The target was an endonuclease from Actinomycetes.

Target sequence: MARDFAEWLSSQGWTVRTDEDVVDIVAEKDGRRLYVEVKGATAAPGLDVDTAIGQLVRRMPSEADQSVSFALVVRDEPRSVEAAVRAPQRILDLLGMALYAVDEDGGVRQLFGRV

Starting minibinder sequence: SEEIVKAREKILKKLDKDLKKVEAIVKAQGDKKAIHNAKFIRKLLKMLKEVKEDEEDFKFALKITASVAGMFAKENPAFNVLFDLLSKAVKKEQ

Predicted complex (target, then binder):
Amino acid sequence: MARDFAEWLSSQGWTVRTDEDVVDIVAEKDGRRLYVEVKGATAAPGLDVDTAIGQLVRRMPSEADQSVSFALVVRDEPRSVEAAVRAPQRILDLLGMALYAVDEDGGVRQLFGRV
Amino acid sequence: SEEIVKAREKILKKLDKDLKKVEAIVKAQGDKKAIHNAKFIRKLLKMLKEVKEDEEDFKFALKITASVAGMFAKENPAFNVLFDLLSKAVKKEQ
């Protein structure tokens, strides 16, 4: 999932780095910085968006004074997608957070917002 | 109802007052990371004000803000006052 999404970001013009110590993916484009958290399908299919946001914020470098946005990536399967889209879209907009899904073949599907 | 929205406004005013105290504390400390984190909480406060009339949005935004404040409090105790206020507010909205 993370590799597939990183490859897709590169195809979209982002300079991508996978940084396992900060977040799953960090990307830069045109003075913008994007932090991405990748959540795989688990036995607990509910995704807690506030927890995912907290994980992203906790991992941000102290020098993140540029325009910053976020993306959450889930597995493209019904329960994971349903959990992600339960987050109110107006709240995601206000937080600067996009949602994406990645399938088993590495296909990237936009659920909400644009990176 | 107007009464519920006014109660949310009172919570947000108290949150703003406590946030101003935190901003002053972290600036006096010179803690650049904490200063950045206080700015992030201010962005979340703006979000809460924008959604105060929608119960579902306000509840969700309040839960996120409380979670973020709790994480910041682990790194800098100045944020505990925000975390405590927000935690009580989350319980009240449930």

All structures and outcomes described here were predicted by computation rather than measured.

The first step evaluated S67I, and the result was a tighter predicted binder than the starting design. Ser67, on the binder's third helix, had only grazed target Asp50, whereas isoleucine packed against it. Binder Lys63 also gained a salt bridge to that aspartate, and binder Glu50 settled against target Leu94. The larger side chain probably filled a gap and helped seat the binder. This variant became the current lead.

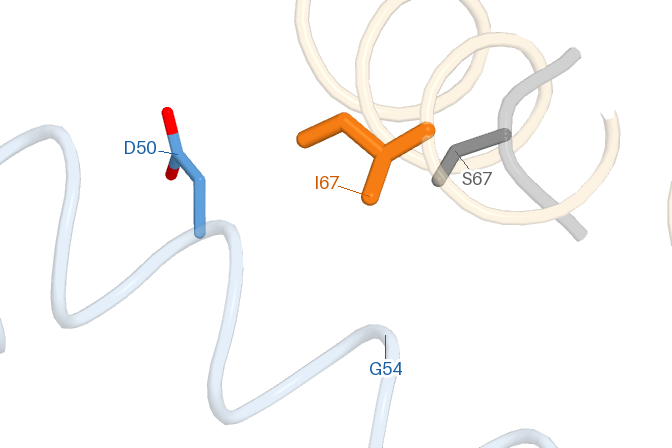
S67I is shown beside target Asp50 and Gly54, with the old side chain in gray, the new one in orange and target residues in blue. Here and below, any dashes link polar atoms that lie close in one sampled model; the discussion ignores those that don't recur across predictions.

In the next step, K43R raised predicted binding. Lys43, on the binder's second helix, had made only glancing contact with target Pro61. Arginine hydrogen-bonded to the backbone of target Pro61 and Leu94 and lay against Ser62 and Glu63 in the target's loop. Its broad guanidinium group can reach several backbone carbonyls at once, which plausibly explained the gain. The edit was carried forward alongside S67I.

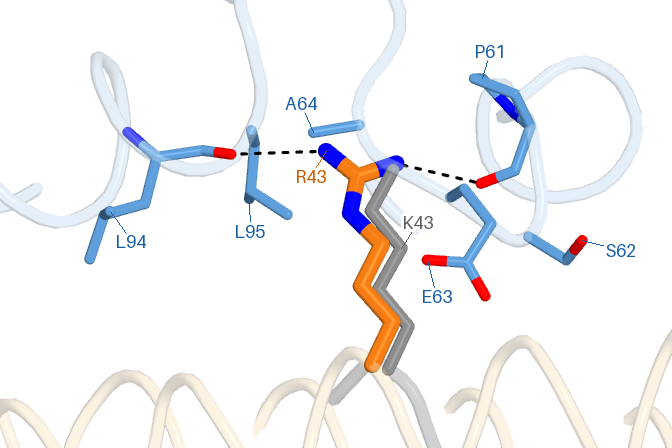
K43R is shown with target Pro61 through Ala64, Leu94 and Leu95.

The M47S variant was expected to bind far more weakly than the current lead. Met47, on the binder's second helix, had rested on a hydrophobic patch formed by target Ile91, Leu94 and Leu95. With serine, no reliable bound arrangement emerged. A small polar side chain presumably offered too little nonpolar surface to cover the patch, and methionine stayed.

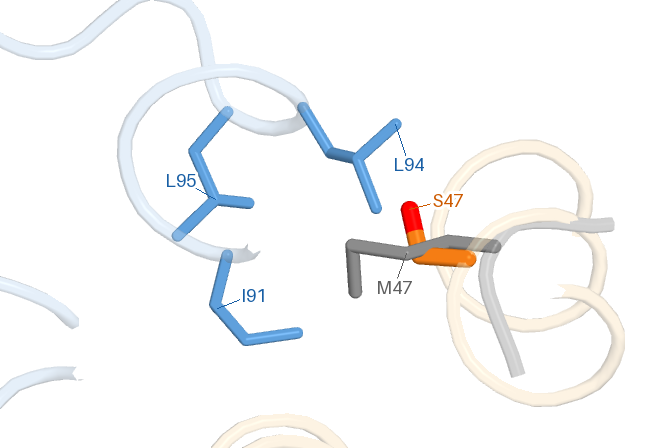
M47S is shown with target Ile91, Leu94 and Leu95.

Evaluating V51R gave a much looser predicted binder than the current lead. Val51, on the binder's second helix, had packed against target Arg90 and Ile91. Arginine exchanged Ile91 for target Leu94 and brought its positive charge close to Arg90, while binder Glu50 lost its contact with Leu94. Bulk and repulsion probably outweighed a new salt bridge from binder Asp57 to Arg90. The edit was dropped.

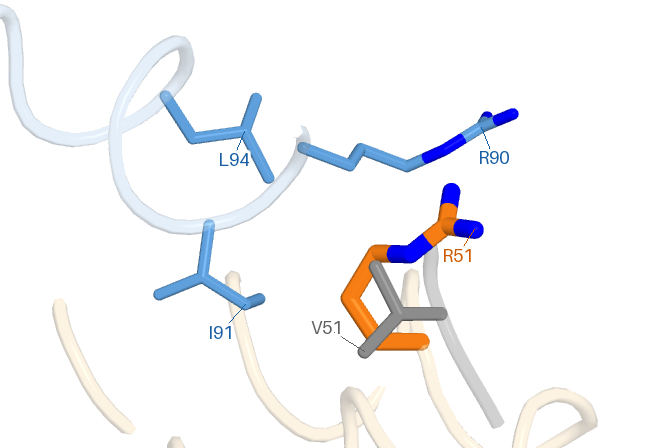
V51R is shown with target Arg90, Ile91 and Leu94.

F60K sharply lowered modelled binding. From the binder's third helix, Phe60 had spanned target Ile53, Ala87, Pro88 and Ile91, a wholly nonpolar group. The lysine variant could not be placed on the target with confidence. A flexible, charged chain was likely a poor substitute for the broad aromatic ring, which was retained.

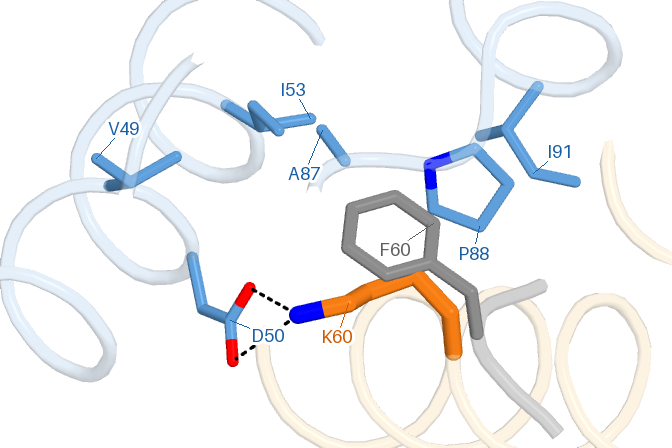
F60K is shown with target residues including Ile53, Ala87, Pro88 and Ile91.

The M47F variant was predicted to show much weaker binding than the current lead. Phenylalanine still reached target Ile91 and Leu94, but touched Arg90 in place of Leu95. Although binder Asp57 gained a contact with target Pro88, binder Glu50 and Val51 lost their packing against the target. The rigid ring seemed to take up room at its neighbours' expense, and it was not kept.

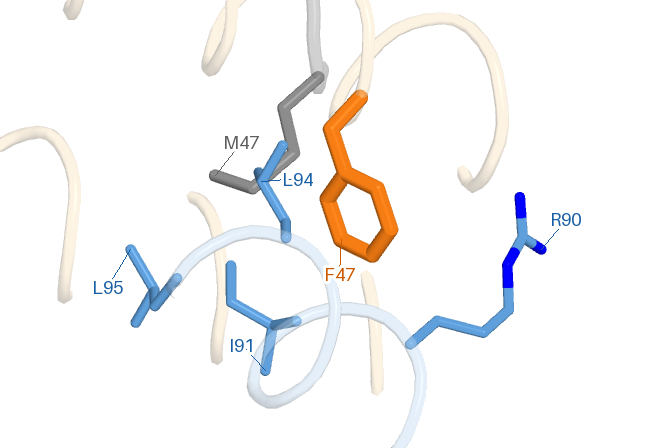
M47F is shown with target Arg90, Ile91, Leu94 and Leu95.

Next came F40I, which yielded a tighter computed binder than the current lead. Phe40, on the binder's second helix, had touched target Val57, Met60 and Ser62, while isoleucine lay against Arg58 and Met60. Nearby, binder His36 gained a hydrogen bond to the backbone of target Met60, binder Arg43 packed against that methionine, and binder Lys39 met target Ser62. The smaller hydrophobic side chain may have let the helix sit closer to the target's loop. F40I joined the current lead.

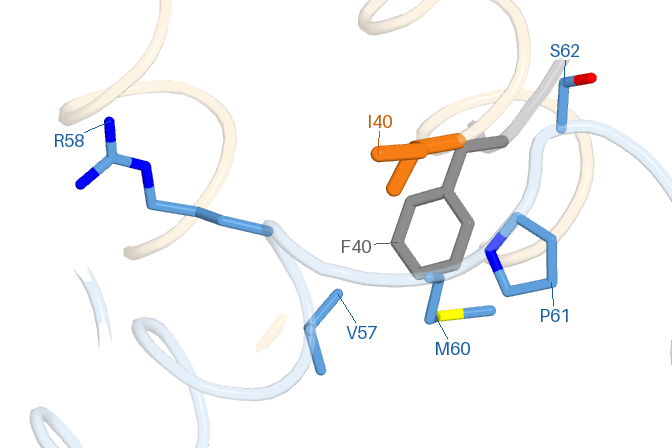
F40I is shown with target Val57, Arg58 and Met60 through Ser62.

D57N kept predicted binding about steady. Like the aspartate it replaced on the binder's third helix, asparagine rested against target Arg90 and Ile91. The salt bridge to Arg90 disappeared, as did binder Val51's contact with that arginine. The charge pair apparently added little, as is common where water competes for charged groups. The current lead kept Asp57.

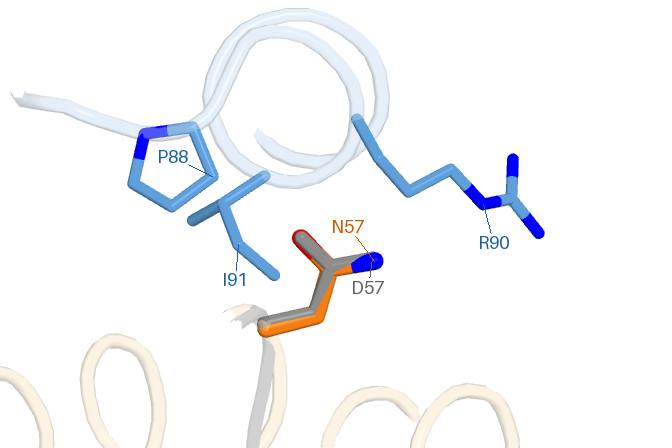
D57N is shown with target Pro88, Arg90 and Ile91.

The V51W variant was expected to bind far less well than the current lead, and was set aside. Tryptophan kept valine's partners and added target Leu94, and binder Asp54 gained a salt bridge to target Arg90. However, binder Met47 lost target Ile91 and Leu95, and binder Arg43 lost a hydrogen bond it had by then made to the backbone of target Glu63. Together with V51R, this suggested that a large side chain here disturbed the surrounding fit.

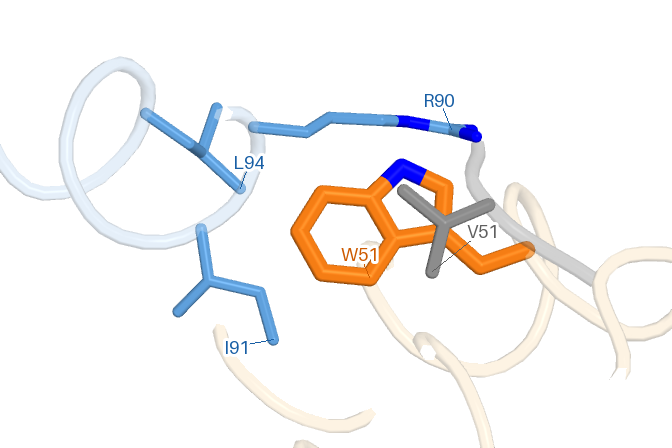
V51W is shown with target Arg90, Ile91 and Leu94.

When I64P was evaluated, the result was a looser predicted binder than the current lead. Binder Ile64 had touched target Asp50 and Ile53, and proline kept only Ile53. Binder Ile67 and Val68 gained contacts with target Thr51 and Arg58, respectively, while binder Leu44 lost target Val57. Proline lacks the backbone amide hydrogen that a helix uses, so these shifts may have reflected a distorted third helix. Isoleucine stayed.

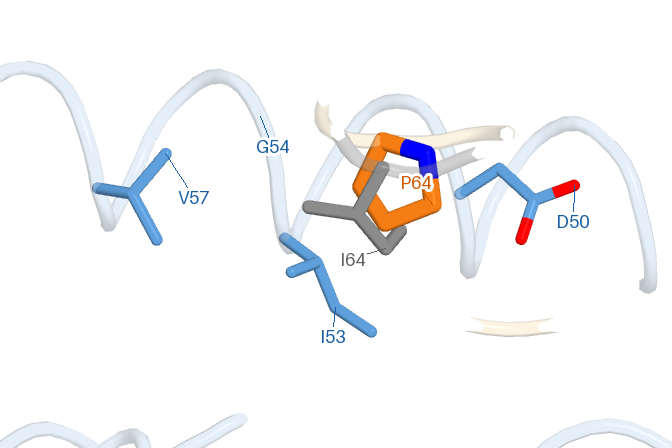
I64P is shown with target Asp50, Ile53, Gly54 and Val57.

K63L left modelled binding essentially unchanged. Lys63, on the binder's third helix, had both packed against target Asp50 and formed a salt bridge with it, whereas leucine scarcely reached it. This charge pair also seemed dispensable, which suggested that it was not the main benefit of S67I. The edit was not carried forward.

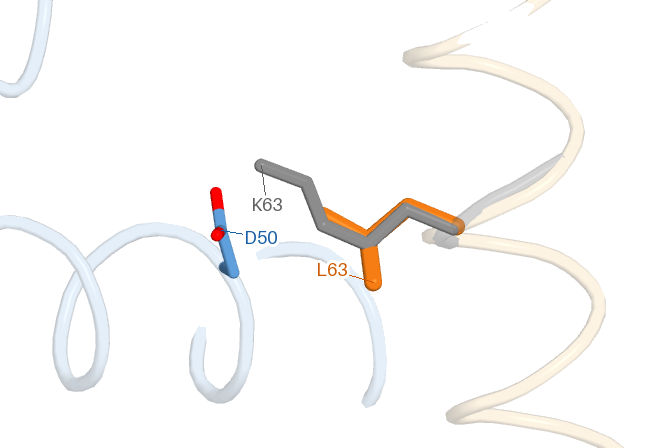
K63L is shown with target Asp50.

The E50L variant was predicted to bind on par with the current lead. Glu50, on the binder's second helix, had leaned on target Leu94 and made a backbone hydrogen bond to target Arg90. Leucine lost the packing but preserved the bond, which did not require a particular side chain. That may explain the tolerance, and glutamate remained.

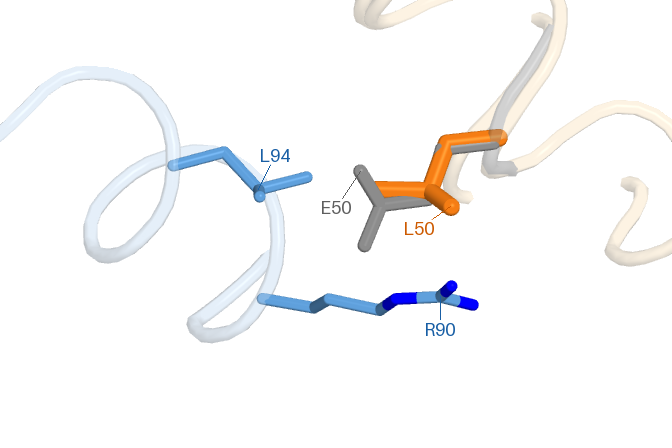
E50L is shown with target Arg90 and Leu94.

The following step evaluated M47V, and its predicted binding was about as tight as the current lead's. Valine touched only Leu94 of the target's hydrophobic patch, and binder Ile40 lost its contact with target Met60. The contacts did not explain why these losses cost so little, though the contrast with serine suggested that nonpolar character mattered more than reach. Methionine was retained.

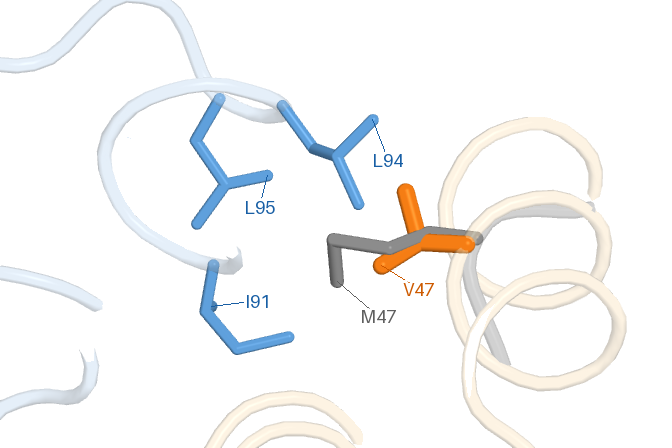
M47V is shown with target Ile91, Leu94 and Leu95.

K39Q held computed binding roughly level. On the binder's second helix, lysine and glutamine each lay against target Ser62, so the contact apparently needed no positive charge. The current lead was unchanged.

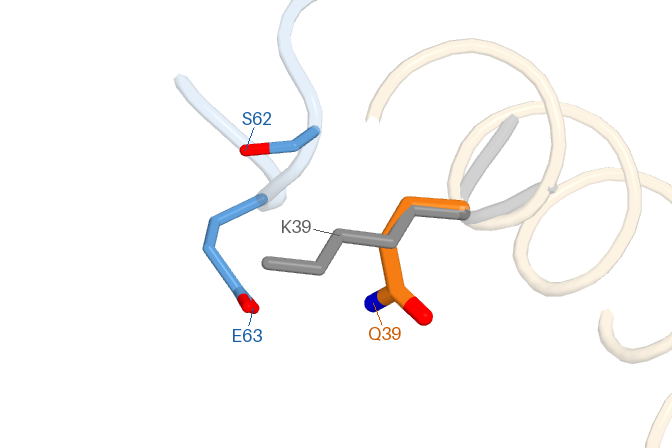
K39Q is shown with target Ser62 and Glu63.

The F60V variant was expected to show weaker binding than the current lead, and was not kept. Valine reached target Pro88 but gave up Ile53, Ala87 and Ile91, and binder Ile64 lost target Asp50. The setback was milder than with lysine, consistent with a site that favored a nonpolar side chain but also needed one large enough to span it.

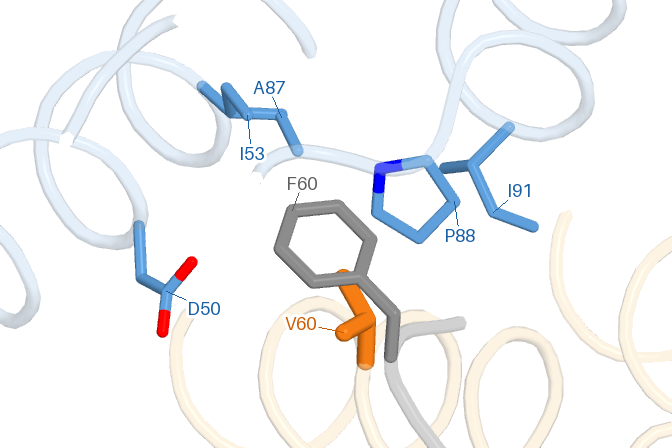
F60V is shown with target Asp50, Ile53, Ala87, Pro88 and Ile91.

Evaluation of M47K gave a binder modelled to hold the target about as tightly as the current lead. Lysine lost target Ile91 but packed against Leu94 and Leu95 and hydrogen-bonded to the Leu94 backbone. Its hydrocarbon stem probably stood in for methionine while its charged tip found a polar partner. The edit was not adopted.

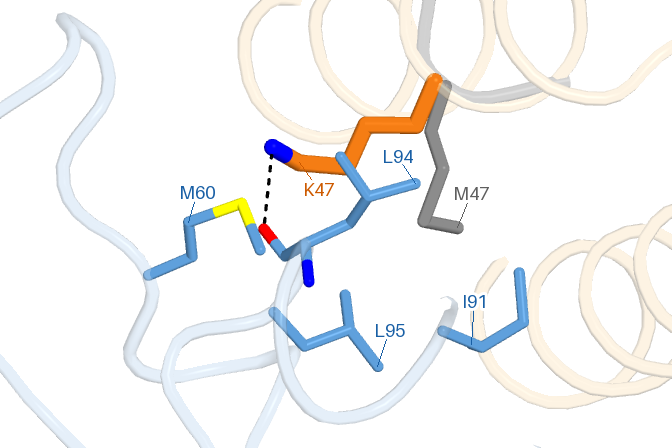
M47K is shown with target Met60, Ile91, Leu94 and Leu95.

M47L kept predicted binding about the same. Leucine covered target Leu94 and Leu95 without reaching Ile91. As with valine and lysine, an aliphatic contact with Leu94 seemed sufficient, provided the neighbouring binder residues kept their packing. Met47 remained in the current lead.

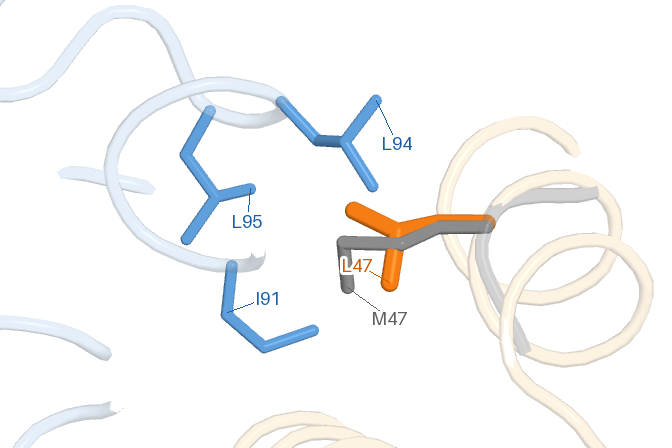
M47L is shown with target Ile91, Leu94 and Leu95.

The E53D variant was expected to bind much like the current lead. Neither glutamate nor aspartate at this binder loop position made a persistent contact with the target, so shortening the side chain presumably left the interface alone. The edit was not carried forward.

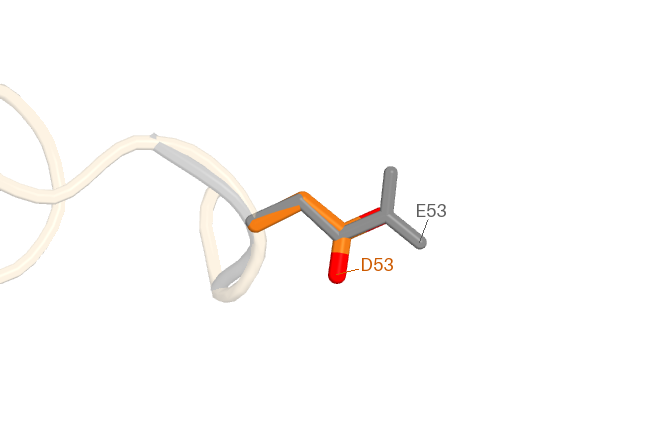
E53D is shown with no target residue near enough to be drawn.

The best design overall was S67I+K43R+F40I, which was predicted to bind far better than the starting design and had a confidently modelled interface.

Final minibinder sequence: SEEIVKAREKILKKLDKDLKKVEAIVKAQGDKKAIHNAKIIRRLLKMLKEVKEDEEDFKFALKITAIVAGMFAKENPAFNVLFDLLSKAVKKEQ

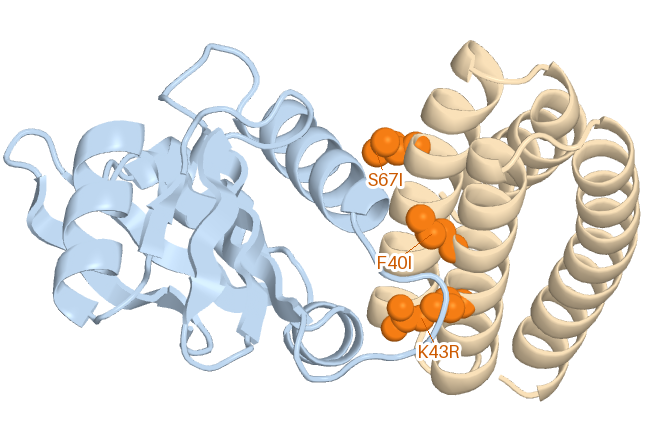
The whole final complex is shown with the target in pale blue, the binder in pale orange and the side chains changed from the start as orange spheres.

For this target, the predictions favored a binder whose second and third helices combined fitted nonpolar packing with hydrogen bonds to the target's backbone. Binder position 60 called for a large hydrophobic side chain such as phenylalanine across target Ile53, Ala87, Pro88 and Ile91. Binder position 47 needed aliphatic surface against target Leu94, which methionine, leucine, valine or the stem of lysine could supply, and position 51 did best with compact valine. Isoleucine suited binder positions 64 and 67, beside target Asp50, and position 40, beside target Arg58 and Met60. Arginine at binder position 43 engaged the target's loop, bonding in the final model to the backbone of Pro61 and Glu63.

The single substitutions tried at binder positions 39, 50, 53, 57 and 63 made little predicted difference, even where a salt bridge was lost. What the predictions disfavored was a small polar or aromatic residue at binder position 47, bulk at 51, a charged or small residue at 60, and proline within the helix at 64.